A glutamate near the end of a helix lies at the centre of this site on a phage tail terminator family protein from Clostridioides mangenotii, where both CDR1 and CDR3 of a 114-residue nanobody reach it. All structures and binding changes described here are computed predictions, not laboratory measurements.

Target sequence: MINRLIDGISIRLNELFGDDYNIYTETVEQGFKEPCFFIKSLDPSKTQYPNKQSLREYLFDVMYFPESNDTNSEINSVTEDLFEGLEVIELLNGDLKQGIGMHAETVDDKLHFIVNYNVIVRKIEQYENMEALEIYQNIKE

Starting binder sequence: QVQLVESGGGLVQAGGSLRLSCAASGSVPGIASRGWYRQAPGKQRELVAAITGSTRIKYADSVKGRFTLSRDNAKNTVYLQMNSLKPEDTAVYYCNVKNFGDYWGQGTQVTVSS

Here is the predicted structure of the unmutated complex.
């Protein structure tokens, strides 16, 4: 799920900002080419419920690295676009995920945009496999 | 689903002007990227102009200062004003919207005679 959400965020960022903005999910030895995004998964969590349902919370830091020299206006513009643009992402399987708990801060002239995508998971038992995983999209924030 | 209808192509002499229109059916958010690509015979499709996010406009270097991209969100329409047209601008021009996938118009032919 984490890598599927990263792919969904990456595709959405490319749609919103175009090909001039590189999108990194791993560090590179040569460094990042600015302007760019870096998507970092923060520690995910799981809450188990009695009915074989669990809530999985997937937290991401969508970092924006502006071009040097006039960053404040560009960071503000990117922040506003991310608030709207990441409200919904589409996974490669066509599932829509709603972004929640959005907030942003600037640290050392880098934007940190924090967003959560929650997934409700219900296990379905089968005689031959013992368990099958069925994933429900969380509709509420 | 988004459907795109282009209009305004045609034949024009070098130095002339054309205005392309692309009307979208369906809901297209204001932050959705939209613009124009072109494809000349035997060449790959290339970006001409796009609005990305709410305010960013990008032009291909070959059209800067001659083409102007604009939009009317109330009509869900983007426009490409093409001035000082050159024979090398001859291509099929395609409207594009990027919002949970790529949506393309049917294309409109622009032919610039020398």
């Amino acid at each position: 799920m984490i890598n599927r959400l990263i792919d969904g965020i990456s595709i959405r960022l490319n749609e919103l900002f175009g090909d001039d903005y590189n999108i990194y999910t791993e560090t590179v030895e040569q460094g990042f080419k600015e302007p760019c995004f870096f998507i970092k998964s923060l520690d995910p969590s799981k809450t188990q419920y009695p009915n074989k349902q669990s809530l999985r919370e997937y937290l991401f830091d969508v970092m924006y690295f502006p071009e040097s020299n006039d960053t404040n206006s560009e960071i503000n513009s990117v922040t506003e676009d991310l608030f709207e643009g990441l409200e919904v992402i589409e996974l490669l399987n066509g599932d829509l995920k709603q972004g929640i708990g959005m907030h942003a801060e600037t640290v050392d002239d880098k934007l940190h945009f924090i967003v959560n995508y929650n997934v409700i998971v219900r296990k379905i038992e089968q005689y031959e496999n013992m368990e099958a995983l069925e994933i429900y999209q969380n509709i509420k924030e | 689903q988004v459907q795109l209808v282009e209009s305004g192509g045609g034949l024009v002499q070098a130095g002339g002007s054309l205005r392309l229109s692309c009307a979208a059916s369906g809901s297209v958010p204001g932050i959705a990227s939209r613009g124009w690509y072109r494809q000349a015979p035997g060449k790959q499709r290339e970006l001409v102009a796009a609005i990305t996010g709410s305010t960013r406009i990008k032009y291909a270097d070959s059209v800067k200062g001659r083409f102007t991209l604009s939009r009317d969100n109330a009509k869900n329409t983007v426009y490409l004003q093409m001035n000082s047209l050159k024979p090398e601008d001859t291509a099929v021009y395609y409207c594009n919207v990027k919002n949970f996938g790529d949506y393309w118009g049917q294309g409109t032919q622009v032919t610039v005679s020398s």

Residues are numbered sequentially along each chain, not by an antibody scheme. The central glutamate, target E15, is contacted by binder S33, K98, F100 and G101. Binder CDR3 also reaches target R12 and the strand from V88 to E90, while binder I31 rests against target L16 and E84. CDR2 covers target L16, F17 and Y21 and pairs with the acidic D20 and D81. The starting design serves as the current lead until a mutant improves on it.

If G101N is introduced into the binder, binding is predicted to weaken greatly. The CDR3 glycine hydrogen bonds through its backbone to target E15, whereas the mutant cannot be placed reliably on the target. The loop may need glycine's small size or flexibility to make this approach.

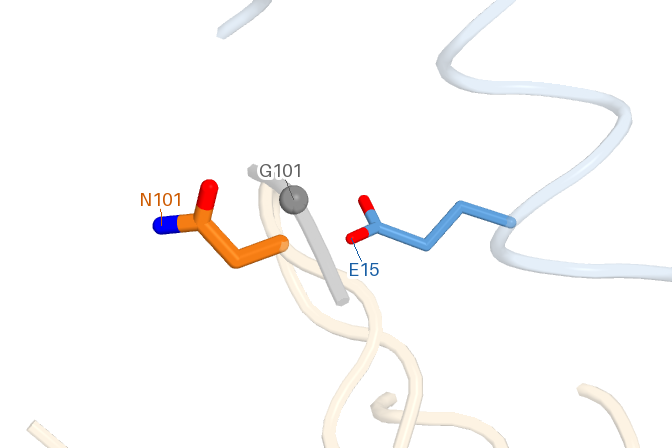
Close-up of G101N beside target E15, with the old residue in gray, the new side chain in orange and the target in blue. These views use one predicted model apiece and draw its polar contacts as dashes; only those that persist from model to model count as bonds in the text.

The R56N mutant is predicted to associate with the target less readily than the current lead. The CDR2 arginine lies against target F17 and Y21 and forms a salt bridge with D81, while the shorter, neutral asparagine only grazes Y21. Binder K58 also loses its packing against target D20. New contacts from binder I31 and S54 to target D81, and from binder S33 to the target E15 backbone, apparently fail to compensate.

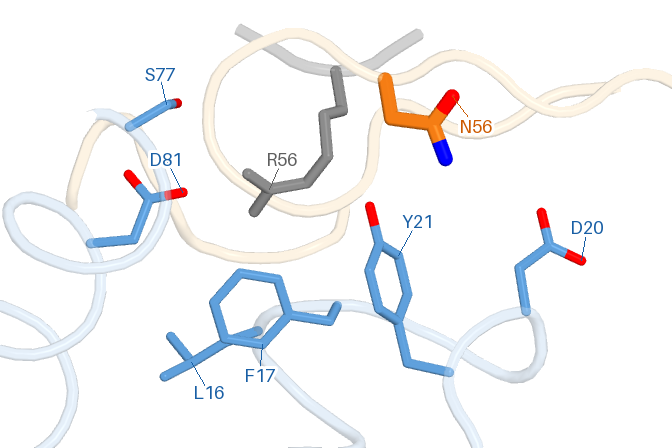
R56N with target L16, F17, D20, Y21, S77 and D81.

Within the binder, F100L leaves predicted affinity about the same. Leucine keeps this CDR3 position's packing against target R12, V88 and I89 and its backbone hydrogen bond to E15, losing only the contact with E90. An aromatic ring therefore seems dispensable, but with no gain the current lead keeps F100.

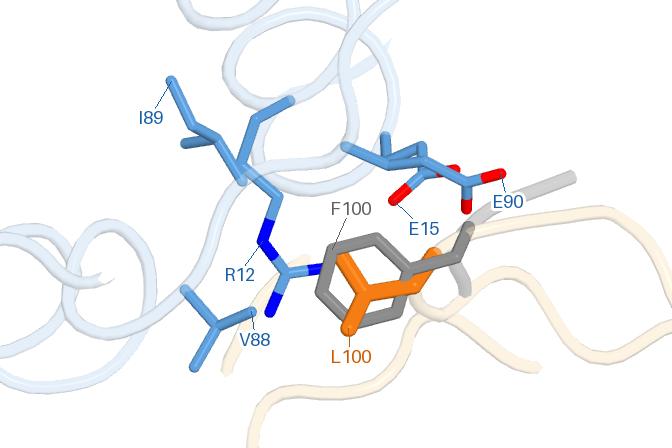
F100L with target R12, E15, V88, I89 and E90.

Against the current lead, K98S is predicted to make a poorer binder. The CDR3 lysine lies along target E15, which serine scarcely reaches, although binder I31 gains a contact with target D81. The loss of a long, positive side chain beside the glutamate is a likely cause.

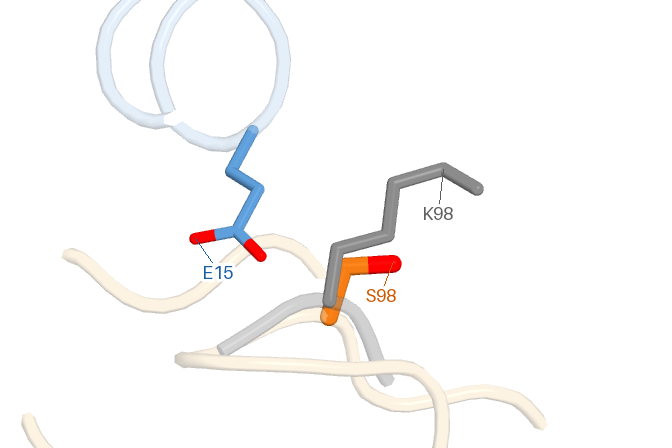
K98S beside target E15.

Modelled affinity after G53S stands below that of the current lead. The CDR2 glycine makes only glancing contact with target L16 and D81, and the serine mutant gains a hydrogen bond between its backbone and that of L16. These contacts do not explain the decline.

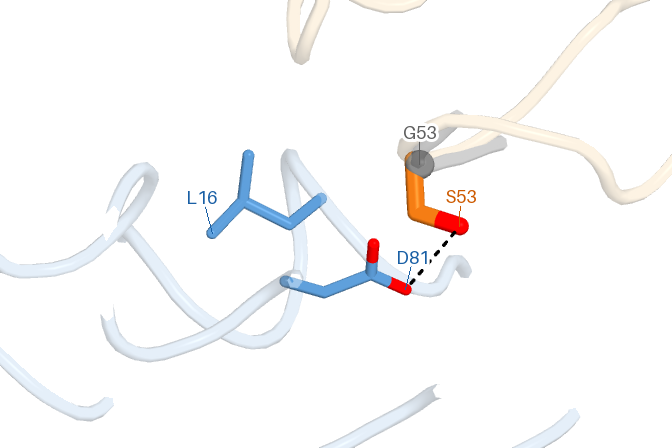
G53S with target L16 and D81.

If N99Y is introduced, binding is expected to weaken sharply. The CDR3 asparagine hydrogen bonds to target R12, and with tyrosine there is no dependable model of the complex. The larger ring probably cannot reproduce this short polar contact.

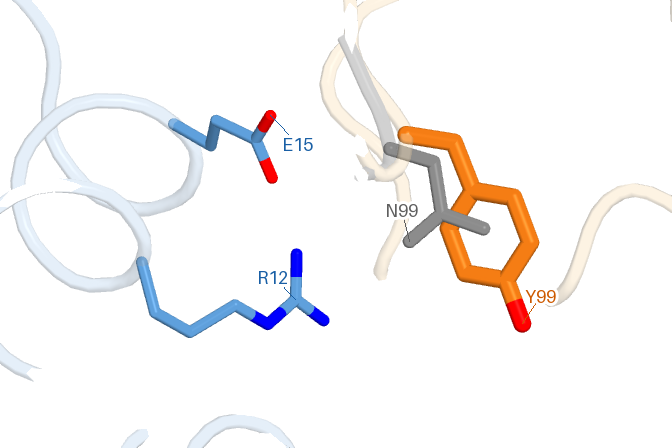
N99Y with target R12 and E15.

The K98R mutant is predicted to associate about as readily as the current lead. Arginine keeps the packing against target E15 and adds a hydrogen bond to N14 and a salt bridge with D19. Binder S33 and Y37 gain hydrogen bonds to the target E15 backbone and D19, respectively, but binder K58 loses its salt bridge with target D20. The gains and the loss may cancel, and K98 is retained.

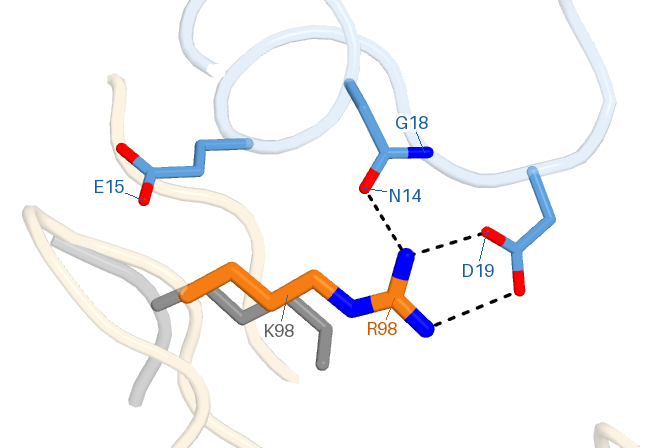
K98R with target N14, E15, G18 and D19.

Within the binder, G53Y greatly decreases predicted affinity. Glycine sits just within reach of target L16 and D81, and the tyrosine mutant has no well-defined binding position. Together with the milder loss for serine, this suggests that the CDR2 turn has little room for a side chain or needs glycine's backbone freedom.

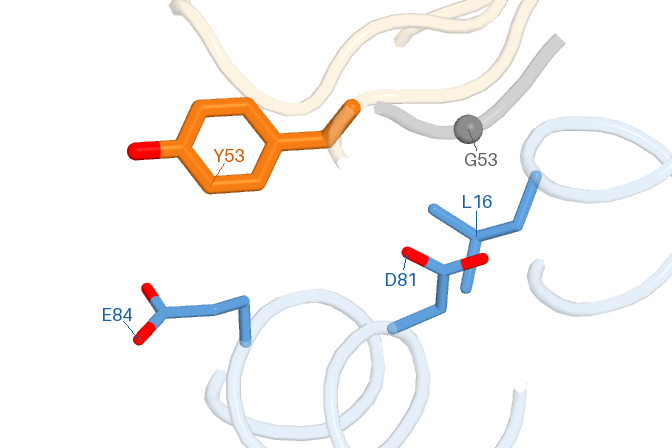
G53Y with target L16, D81 and E84.

Compared with the current lead, T52I is predicted to give a weaker binder. Threonine in CDR2 contacts target L16 and F17, but isoleucine keeps only F17. Added hydrophobicity alone appears insufficient here, perhaps because the larger branched side chain fits the end of the helix less well.

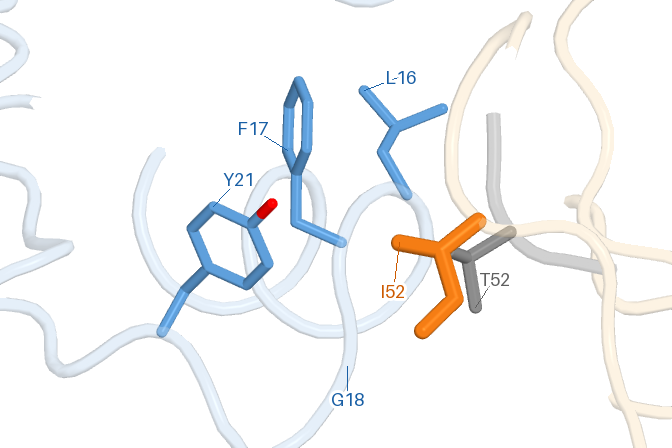
T52I with target L16, F17, G18 and Y21.

Computed affinity after R56W falls far below that of the current lead. Arginine's contacts with target F17, Y21 and D81 give way to a complex too uncertain to interpret. Tryptophan could in principle pack against the aromatic residues, but like asparagine it cannot form the salt bridge, which points to a need for positive charge.

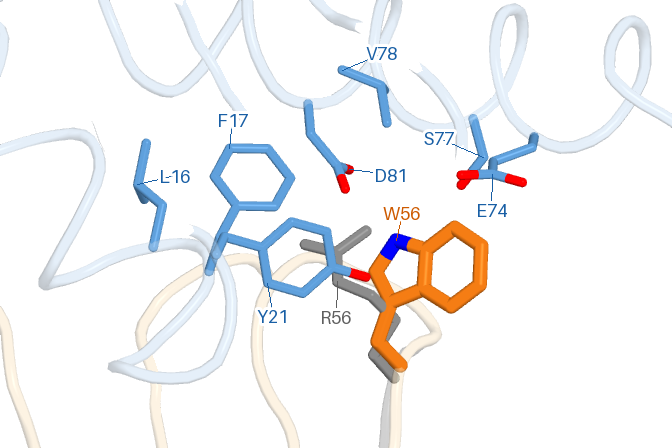
R56W with nearby target residues including F17, Y21, V78 and D81.

If the binder carries K58D, predicted binding becomes much weaker. The CDR2 lysine rests against target D20 and forms a salt bridge with it, while the mutant yields no trustworthy arrangement. Aspartate would put like charges face to face, making repulsion a plausible cause.

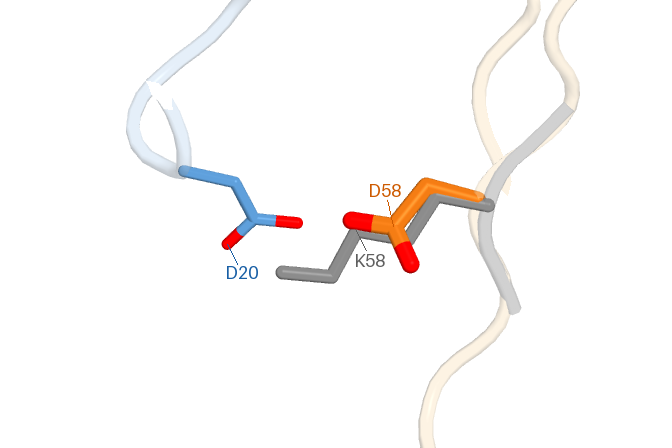
K58D beside target D20, with the mutant laid onto the pose of the current lead.

The K98D mutant is expected to associate far less readily than the current lead. Lysine packs against target E15, but the aspartate mutant cannot be positioned with confidence. Aspartate is short, like serine, and also brings a negative charge toward the glutamate, which may explain its larger penalty.

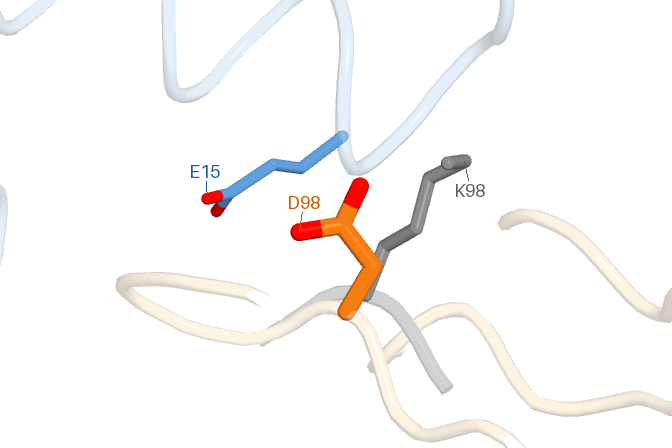
K98D beside target E15.

Within the binder, T52D sharply lowers modelled affinity. Threonine lies against target L16 and F17, and no reliable contacts can be assigned to its replacement. Burying a carboxylate against these nonpolar residues, on an already acidic surface, is probably costly.

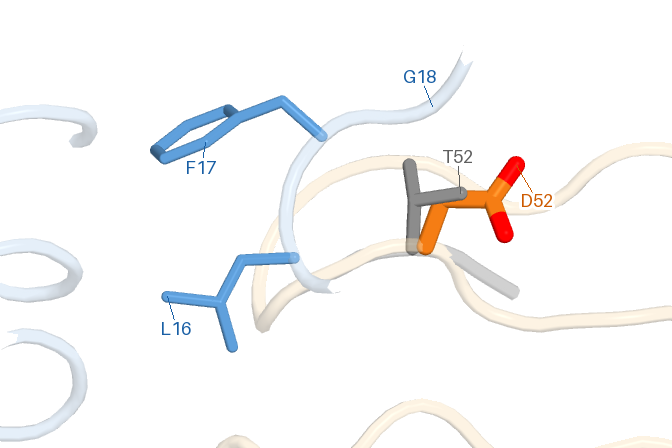
T52D with target L16, F17 and G18.

Against the current lead, K98Y is predicted to make a much poorer binder. Where lysine contacts target E15, tyrosine leaves the binding geometry unresolved. Bulk does not seem to substitute for a flexible, positive side chain, since arginine alone among the replacements at this position preserves predicted binding.

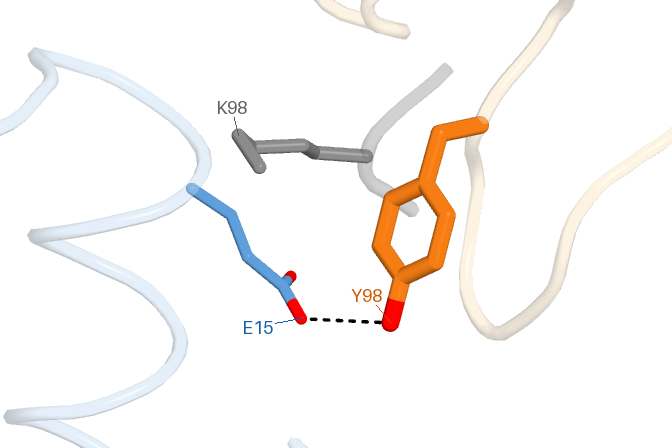
K98Y beside target E15.

Predicted affinity after T52Y stands above that of the current lead. Tyrosine keeps threonine's contacts with target L16 and F17 and extends to G18, while binder I31 gains packing against target D81. A flat, uncharged ring may cover the junction of helix and loop in a way that isoleucine and aspartate cannot. T52Y is carried forward, and this mutant becomes the current lead.

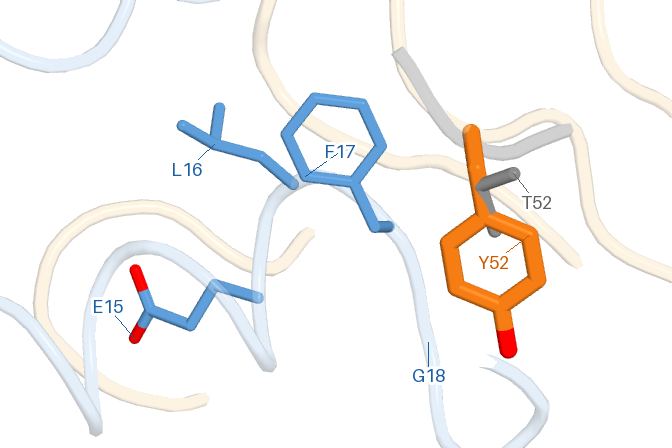
T52Y with target E15, L16, F17 and G18.

If F100A is added to the current lead, binding is predicted to weaken severely. Phenylalanine spans target R12, V88, I89 and E90 and hydrogen bonds through its backbone to E15, whereas the alanine mutant finds no convincing placement. Because leucine is tolerated in the starting design, the likely requirement is hydrophobic bulk, which a methyl group cannot supply.

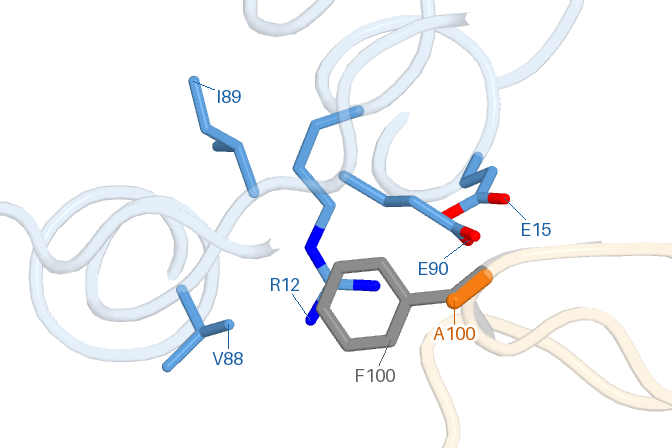
F100A with target R12, E15, V88, I89 and E90.

With S54R, the binder is predicted to associate more readily than the current lead. The CDR2 serine hydrogen bonds to target D81, and arginine instead forms a salt bridge with target E84. Binder I31 loses a contact with target G85, but the new charge pair on this acidic helix appears to outweigh the losses. S54R is retained.

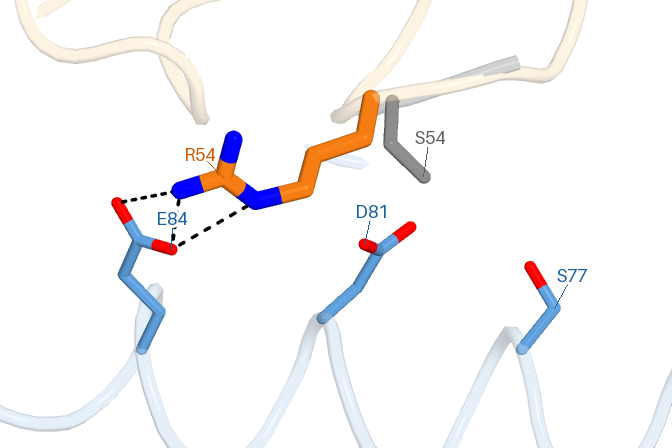
S54R with target S77, D81 and E84.

The best design overall is T52Y+S54R. It is predicted to bind far better than the starting nanobody, and its interface is modelled with moderate confidence.

Final binder sequence: QVQLVESGGGLVQAGGSLRLSCAASGSVPGIASRGWYRQAPGKQRELVAAIYGRTRIKYADSVKGRFTLSRDNAKNTVYLQMNSLKPEDTAVYYCNVKNFGDYWGQGTQVTVSS

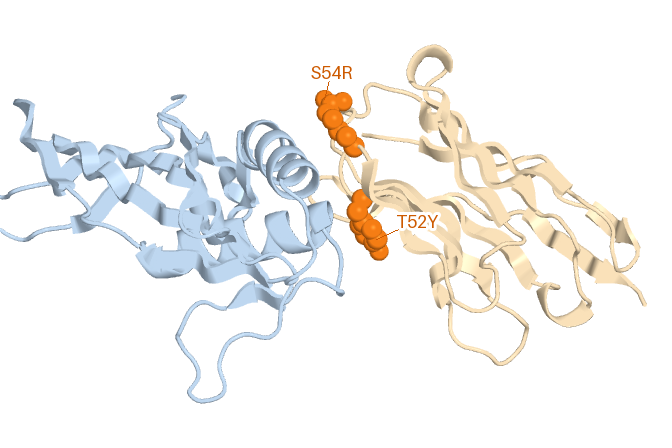
The whole final complex, with the target in pale blue, the binder in pale orange and the T52Y+S54R side chains as orange spheres.

The predictions favor a binder that meets this target's acidic residues with long, positive side chains: binder R54 at target E84, R56 at D81, K58 at D20, and lysine or arginine at binder position 98 beside target E15. They also favor close packing on the nonpolar patches, with tyrosine at binder position 52 over target L16, F17 and G18, and phenylalanine or leucine at binder position 100 against target R12, V88 and I89. Binder G53, N99 and G101 are best kept, as in the final model they hydrogen bond to target L16, R12 and E15, respectively. Binder I31 and S33 also contribute contacts, but their preferences are untested.

The predictions disfavor aspartate at binder positions 52, 58 and 98, loss of the positive charge at 56 or 98, isoleucine at 52, tyrosine at 99, alanine at 100, and added side chains at 53 or 101. New contacts alone do not ensure better predicted binding. The favored replacements extend CDR2's packing or charge pairing while leaving the existing salt bridges and the CDR3 contacts in place.